Substitutions in an antibody Fv against a halobacterial output domain

The target is a halobacterial output domain-containing protein from Haloarculaceae, possibly a single domain of it: MHTAPDASSTTPDLSTTLEKTDSVAETVVRAVAAVEDDPIEALPPLTTAVDPDALAALFGSETVGHVSFTYYGHTVVVSSSDDIAVY

The starting Fv, numbered sequentially along each chain, is: VH: QVQLQESGPGLVQPSQSLSITCTVSGFELKYPIDHWVRQSPGKGLEWLGVIFNHGDTNYNAAFISRLSISKDNSKSQVFFKMNSLQTNDTAIYFCVRRDNGVYESDYWGQGTLVTVSA VL: DVLMTQTPLSLPVSLGDQASISCRSSQTLLYLSGITYLEWYLQKPGQSPKLLIYKASNRASGVPDRFSGSGSGTDFTLKISRVEAADLGVYYCFQRMYASPTFGGGTKLEIK

Modelled complex:
């Protein structure tokens, strides 16, 4: 079990897998916008909520783990296995 | 038109807390975001924090230990609280509402002067 | 924090002149979508700041077309093609791309 440590919930509002051609940041923003049914333009940039270097480090060679952060009122978990969950 | 009005204490003694209420009137914005800015001669304009439509907040790192923003949508009010004021917190405090929907626009209150003096 | 450096600090002009104000950020304001999170504000004497330009180059509602913003990355410019008395005041650049949004120090546009 490598996803968010949420004692009150085991089901995210949205789960997706990072596709080869998509950036992690764009995928997270689209996922959260979709959960809120807001246009992407209404959301703050992801760089207000997470250091982009931390996300990049997660996908460095042989790294296993995840990054969890709060963005636009949601807990977001990004794993090294390319899974993105929005709670 | 959207209008904002700040209501604050005017004079505060050092070490005390500041509370300001922002009352918002006019037509409703689809995706309102409320943030706070202050202006002082020594530091110019400083962004302090934001409360998003759904109630989540983000604070300027320099103020995060003493700042709290909340709101009451039923009263169309946004609340700003800052603890442990010192004389260098003397400033004009503004509430600001943004509309990030179809177009970018913002609406500023007239500001309220807060003086921190022994 | 992202440092926002404006030049000049004071810009004396005659009415009808073109004016140009520079803003430089210590980190890129170009977001992954191609959006640049750079804004310009005007504060007239005795008034609250008003948004002039958002996303580096878009005019806010009601802002005349003699105002134009340009730049990307870290270097930005606000131009006023024909300065009017109503344009006098202090201009601020502002970034809202990072966790703590920051203003520039301001540029005072004043009569020569």

All structures and changes in binding described here come from prediction, not measurement.

The first variant has valine in place of VL Arg96, and it is predicted to be damaging. The arginine, in CDR-L3, only grazes target Pro45 and Thr48, yet with valine the complex can no longer be modelled with confidence. Such slight contacts do not explain the result, though the arginine may help hold the neighbouring loops in shape. The starting design stays.

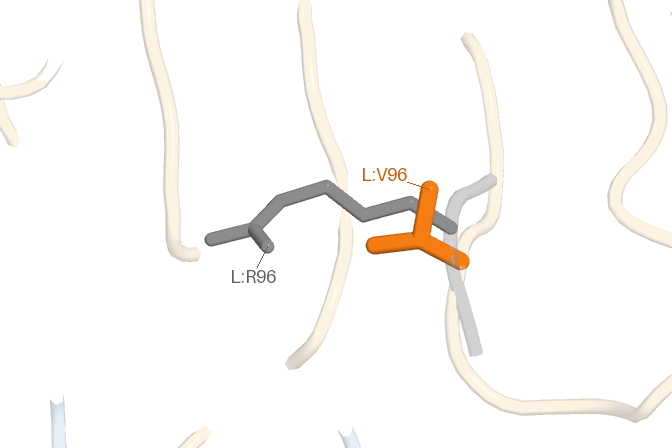
Valine in place of VL Arg96, with no target residue near enough to draw; close-ups show the old side chain in gray, the new one in orange and target residues in blue. Dashes in these pictures mark polar contacts in a single prediction; the text counts only contacts that most of the models share.

Arginine in place of VL Tyr98, in the same loop, is also inferior by the score. The tyrosine lies lightly against target Thr47 and Thr48, and the variant has no reliable placement on the target. A flexible, charged side chain may be a poor substitute for a ring beside these threonines, even on a protein as acidic as this one.

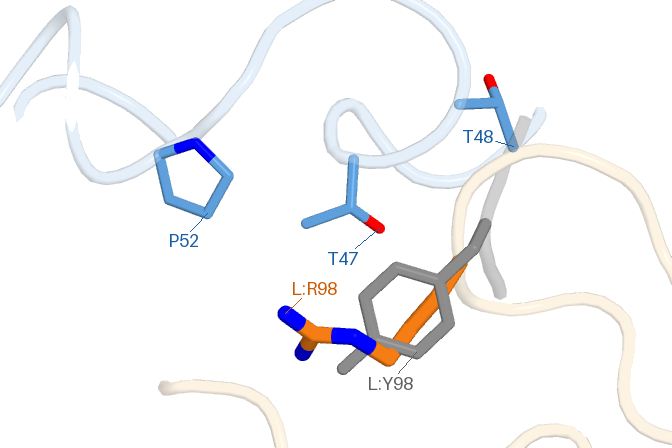
Arginine in place of VL Tyr98, overlaid on the earlier pose, with target Thr47, Thr48 and Pro52.

With aspartate in place of VL Tyr31, the Fv is expected to be a weaker binder. This CDR-L1 tyrosine rests on target Pro45 and hydrogen-bonds to the backbone of target Leu46; with aspartate, the binding mode becomes uncertain. Aromatic rings pair well with proline, and a short carboxylate probably offers neither the surface nor the reach for these contacts.

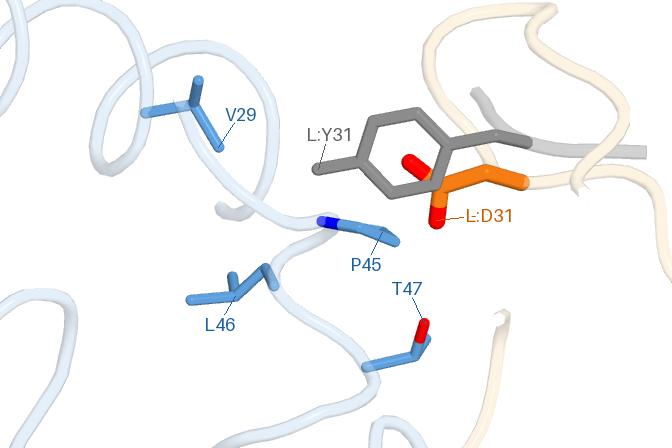
Aspartate in place of VL Tyr31, overlaid on the earlier pose, with target Val29, Pro45, Leu46 and Thr47.

The next variant combines lysine in place of VH Ile33, phenylalanine in place of VL Tyr31 and leucine in place of VL Ser33. It is predicted to be damaging. Originally, VH Ile33 just brushes target Ala42 and VL Ser33 just brushes target Glu26, but the variant gives no trustworthy arrangement to compare. Phenylalanine keeps the ring at VL 31 while lacking the hydroxyl that presumably bonds to target Leu46. That could matter, but either of the other substitutions could be responsible.

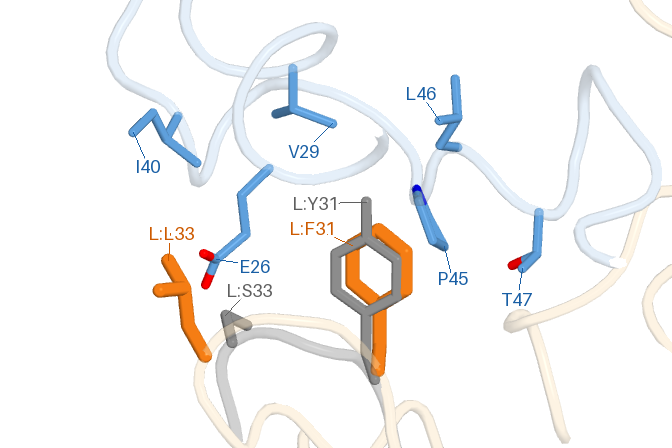
Phenylalanine in place of VL Tyr31 and leucine in place of VL Ser33, overlaid on the earlier pose, near target Glu26, Val29, Pro45 and Leu46.

Phenylalanine in place of VL Leu32 is predicted to be advantageous. From CDR-L1, the leucine packs against Ala25 in a target helix, whereas the phenylalanine covers both Ala25 and Glu26. Across the interface, VH Asp56 also picks up contact with target Tyr72. The broader ring seems to cover the helix surface more fully, and this variant becomes the best design so far.

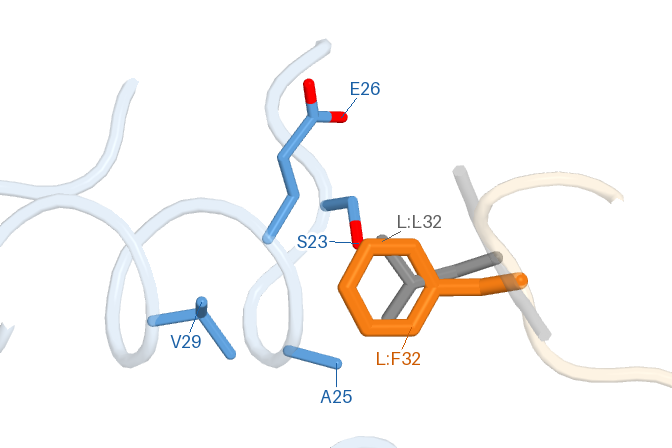
Phenylalanine in place of VL Leu32, with target Ser23, Ala25, Glu26 and Val29.

Onto that design go histidine in place of VH Tyr31, tyrosine in place of VH Phe52 and lysine in place of VH Asn53. The result is superior by the score. In CDR-H1, the histidine keeps the tyrosine's contact with target Ala42 and trades packing on Pro39 for a hydrogen bond to Asp38. In CDR-H2, the new tyrosine sits against target Pro44 and Tyr72, as the phenylalanine did. The lysine, where asparagine had no consistent partner, forms salt bridges with target Glu36 and Asp38 and lies against Tyr72.

Around them, VH His54 exchanges its contacts with target Tyr72 for a hydrogen bond to Glu36. VL Ile35 and Ala99 meet target Glu41 and Thr48 respectively, while VL Phe32 leaves target Ala25. Hydrogen-bond donors and positive charge plausibly suit this acidic patch, but the gain belongs to the group, and all three substitutions are carried forward.

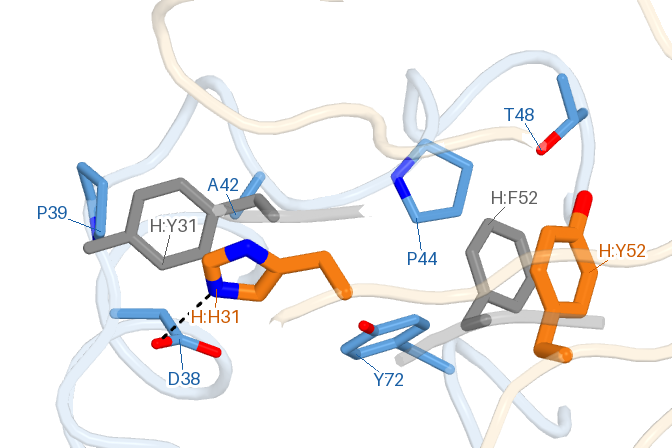
Histidine in place of VH Tyr31 and tyrosine in place of VH Phe52, with target Asp38, Pro39, Ala42, Pro44 and Tyr72.

A variant with methionine in place of VH Lys53, isoleucine in place of VH Asp56 and histidine in place of VL Ala99 is expected to be a much weaker binder. Methionine loses the lysine's salt bridges and makes no lasting contact. Isoleucine still packs against target Tyr72 and Gly73 but lacks the aspartate's hydrogen bond to the Gly73 backbone. Histidine only skims target Thr47 and Thr48, where alanine fitted against Thr48. A little new packing elsewhere apparently cannot offset the lost polar bonds and looser fit, though the blame cannot be divided.

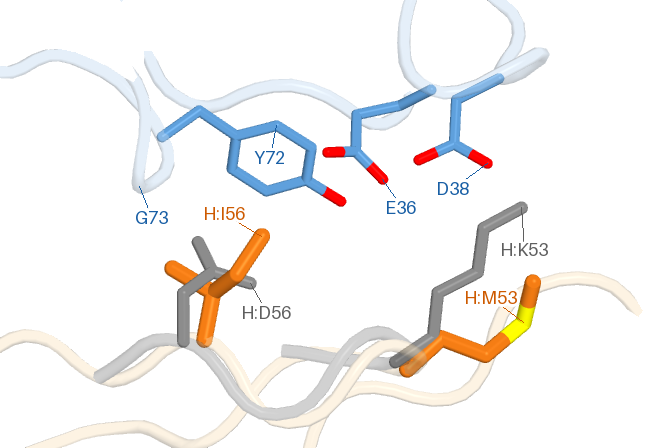
Isoleucine in place of VH Asp56 and methionine in place of VH Lys53, with the old binder overlaid on the new pose, beside target Glu36, Asp38, Tyr72 and Gly73.

Isoleucine in place of VH Asn100, aspartate in place of VL Tyr37 and proline in place of VL Ala99 together prove inferior by the score. The isoleucine, in CDR-H3, packs on target Pro39, Glu41 and Ala42, improving on the asparagine's glancing contacts. However, the aspartate gives up the tyrosine's packing on target Pro45 and lies near acidic Glu41, and the proline loses the alanine's contact with target Thr48. The Fv shifts, separating VH Tyr52 from target Tyr72 and breaking the bond from VH Asp56 to target Gly73. More packing in one loop seems not to compensate for these scattered losses.

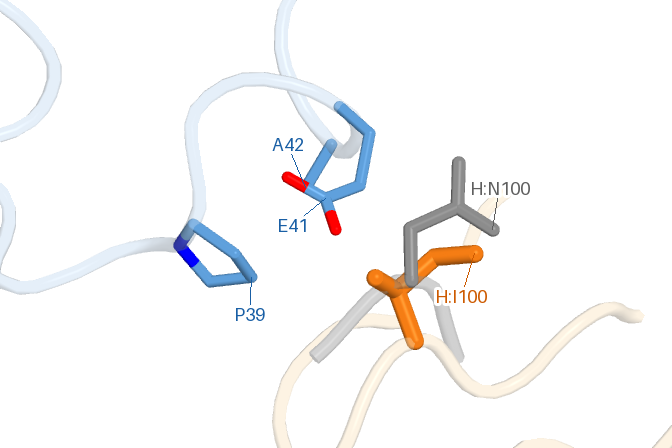
Isoleucine in place of VH Asn100, with the old binder overlaid on the new pose, beside target Pro39, Glu41 and Ala42.

Histidine in place of VL Pro101 is expected to make a stronger binder. The proline, in CDR-L3, has no regular contact with the target, and the histidine only just reaches target Thr48, too little to explain the gain. The larger changes are in VH: Asn58 hydrogen-bonds to the backbone of target Thr48, His54 regains target Tyr72, and His31 packs on target Asp38. Replacing the proline may let the two chains settle differently. VH Lys53 loses both salt bridges, so these appear dispensable here. This is now the best design so far.

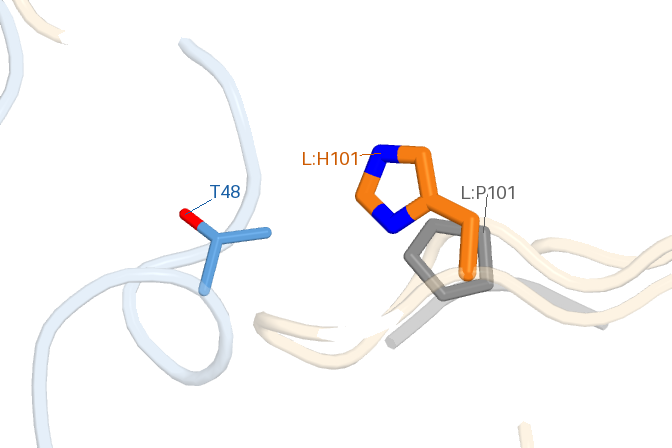
Histidine in place of VL Pro101, with target Thr48.

Lysine in place of VH Tyr52 is predicted to be severely damaging. The tyrosine packs against target Pro44 and Tyr72, and with lysine no dependable complex emerges. Since phenylalanine makes the same contacts in earlier designs, the ring is probably what this site needs, and a charged amine would be costly to bury there.

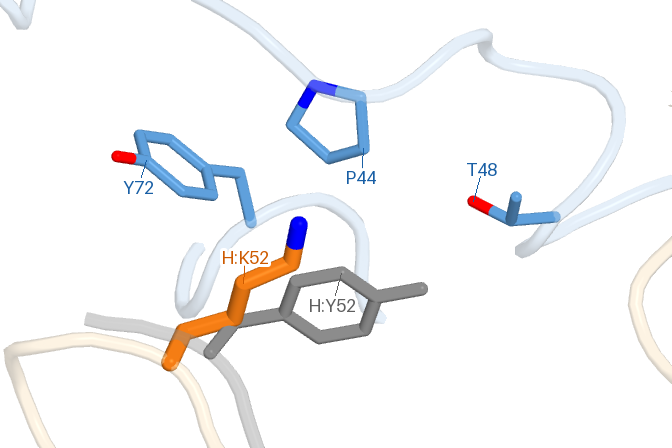
Lysine in place of VH Tyr52, overlaid on the earlier pose, with target Pro44, Thr48 and Tyr72.

Tyrosine in place of VH His31, restoring the starting residue, is predicted to be tolerated, with essentially no change. The hydrogen bond to target Asp38 goes, but the larger ring packs on Pro39 as well as Asp38 and Ala42. VH Asn100 gains contact with target Ala42, while VH Tyr52 and Lys53 lose target Tyr72. These exchanges seem to balance, suggesting that the histidine was not the main source of the earlier three-substitution gain. Histidine is retained.

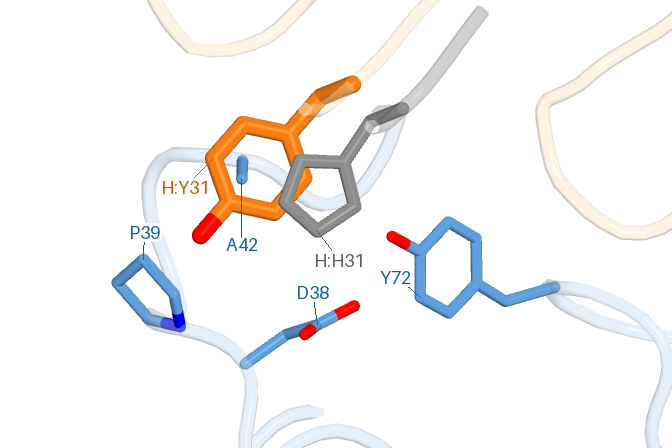
Tyrosine in place of VH His31, with target Asp38, Pro39, Ala42 and Tyr72.

With tryptophan in place of VL Tyr98, the design is about level by the score. Both rings pack on target Thr47, and added contacts of VH Asn100 with target Pro44 and VH Tyr103 with target Glu41 bring no clear benefit. Set beside the earlier arginine, this suggests a preference for an aromatic residue, with some latitude in size. The tyrosine stays.

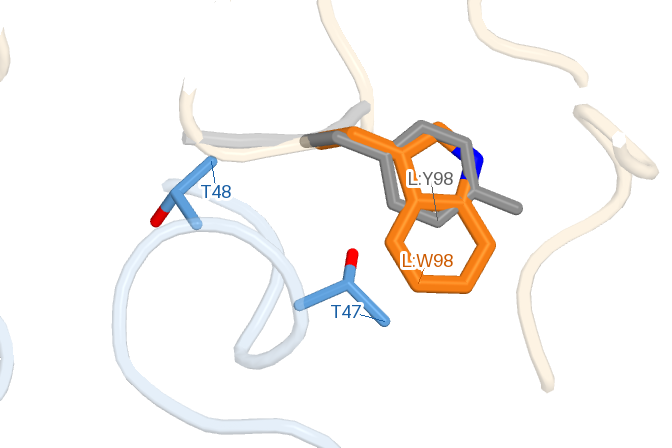
Tryptophan in place of VL Tyr98, with target Thr47 and Thr48.

Another variant carries serine in place of VH Tyr103, glutamate in place of VL Tyr31 and leucine in place of VL Phe32, and it is far inferior by the score. Serine loses the CDR-H3 tyrosine's hydrogen bond to the backbone of target Glu41. Glutamate still lies on target Pro45 but makes no bond to Leu46. The phenylalanine by now packs against target Glu26, Val29 and Ile40, whereas leucine merely grazes Ser23, Ala25 and Glu26. Leucine was already the poorer choice when compared alone, but each of the three lost rings may contribute.

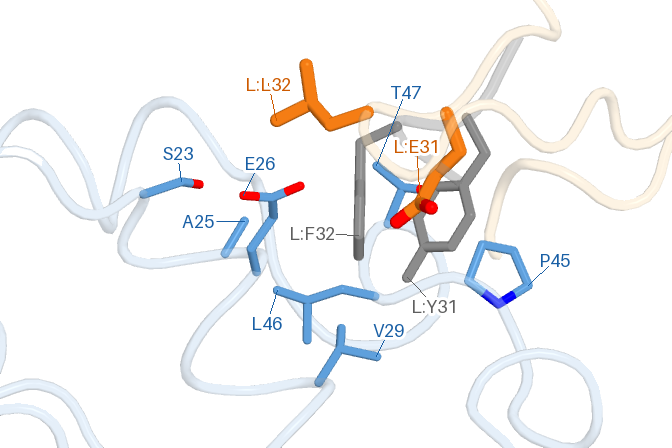
Glutamate in place of VL Tyr31 and leucine in place of VL Phe32, with target Ala25, Glu26, Val29, Pro45 and Leu46.

Threonine in place of VH Lys30, serine in place of VH Asp56 and asparagine in place of VL Tyr31 are together expected to give a far weaker binder. Threonine forfeits the lysine's salt bridge with target Asp38, although VH Lys53 takes up that partner. Serine scarcely reaches target Tyr72 and Gly73, where the aspartate packs and bonds to both backbones. Asparagine has only a faint contact with target Pro45 and no bond to Leu46. All three side chains are smaller, and lost reach is a likely common cause.

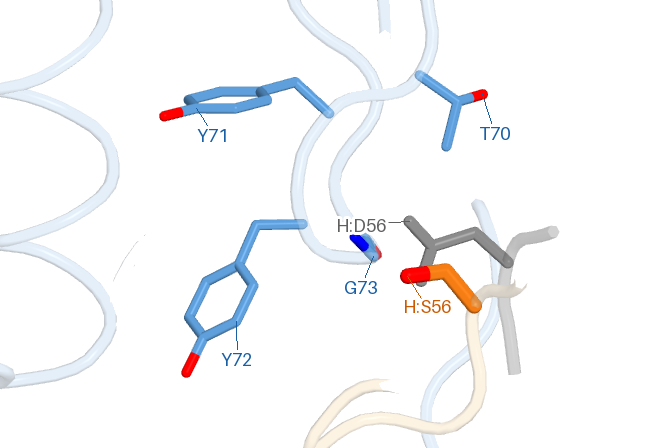
Serine in place of VH Asp56, with target Thr70, Tyr71, Tyr72 and Gly73.

Tryptophan in place of VL Phe32 is predicted to be tolerated, without a clear gain or loss. It keeps the packing on target Glu26, Val29 and Ile40 and extends to Arg30. Phenylalanine apparently covers the useful surface already, and it is kept.

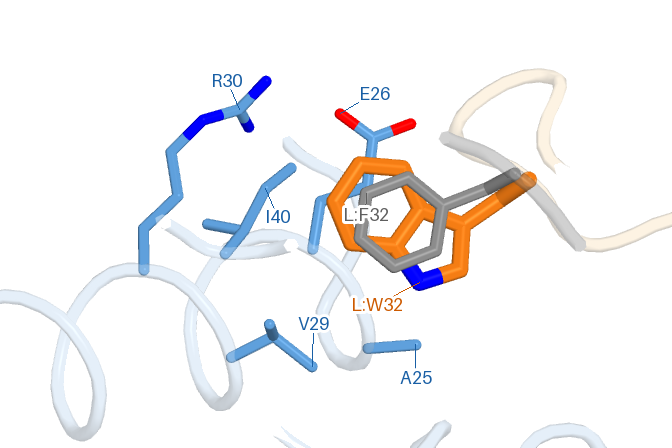
Tryptophan in place of VL Phe32, with target Ala25, Glu26, Val29, Arg30 and Ile40.

The best design overall carries VH His31, Tyr52 and Lys53 with VL Phe32 and His101. It is expected to be a much stronger binder than the starting Fv, and its interface is modelled with confidence.

Its sequence is: VH: QVQLQESGPGLVQPSQSLSITCTVSGFELKHPIDHWVRQSPGKGLEWLGVIYKHGDTNYNAAFISRLSISKDNSKSQVFFKMNSLQTNDTAIYFCVRRDNGVYESDYWGQGTLVTVSA VL: DVLMTQTPLSLPVSLGDQASISCRSSQTLLYFSGITYLEWYLQKPGQSPKLLIYKASNRASGVPDRFSGSGSGTDFTLKISRVEAADLGVYYCFQRMYASHTFGGGTKLEIK

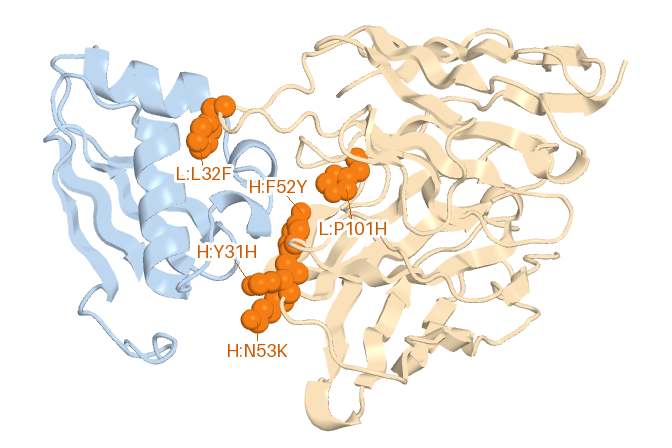
The final complex, with the target in pale blue, the binder in pale orange and the side chains that differ from the start as orange spheres.

Against this target, the predictions favor aromatic rings on its prolines and exposed nonpolar surfaces. These include tyrosine at VL 31, packing on target Pro45 and bonding to the Leu46 backbone, and tyrosine or perhaps phenylalanine at VH 52, against target Pro44 and Tyr72. Phenylalanine or tryptophan suits VL 32 at target Glu26, Val29 and Ile40, and tyrosine or tryptophan suits VL 98 at target Thr47. Histidine and tyrosine serve equally at VH 31. Histidine at VL 101 and arginine at VL 96 are preferred despite little direct contact.

With less certainty, since they were changed only in groups, the predictions favor VH Asp56 and Tyr103 for bonds to the target backbone, VH Lys30 and Lys53 near target Glu36 and Asp38, VL Tyr37 on target Pro45, and a small residue at VL 99. They disfavor shortening side chains that reach the target backbone and, above all, replacing the packing rings with charged residues: even on this acidic target, lysine at VH 52 and arginine at VL 98 are predicted to weaken binding.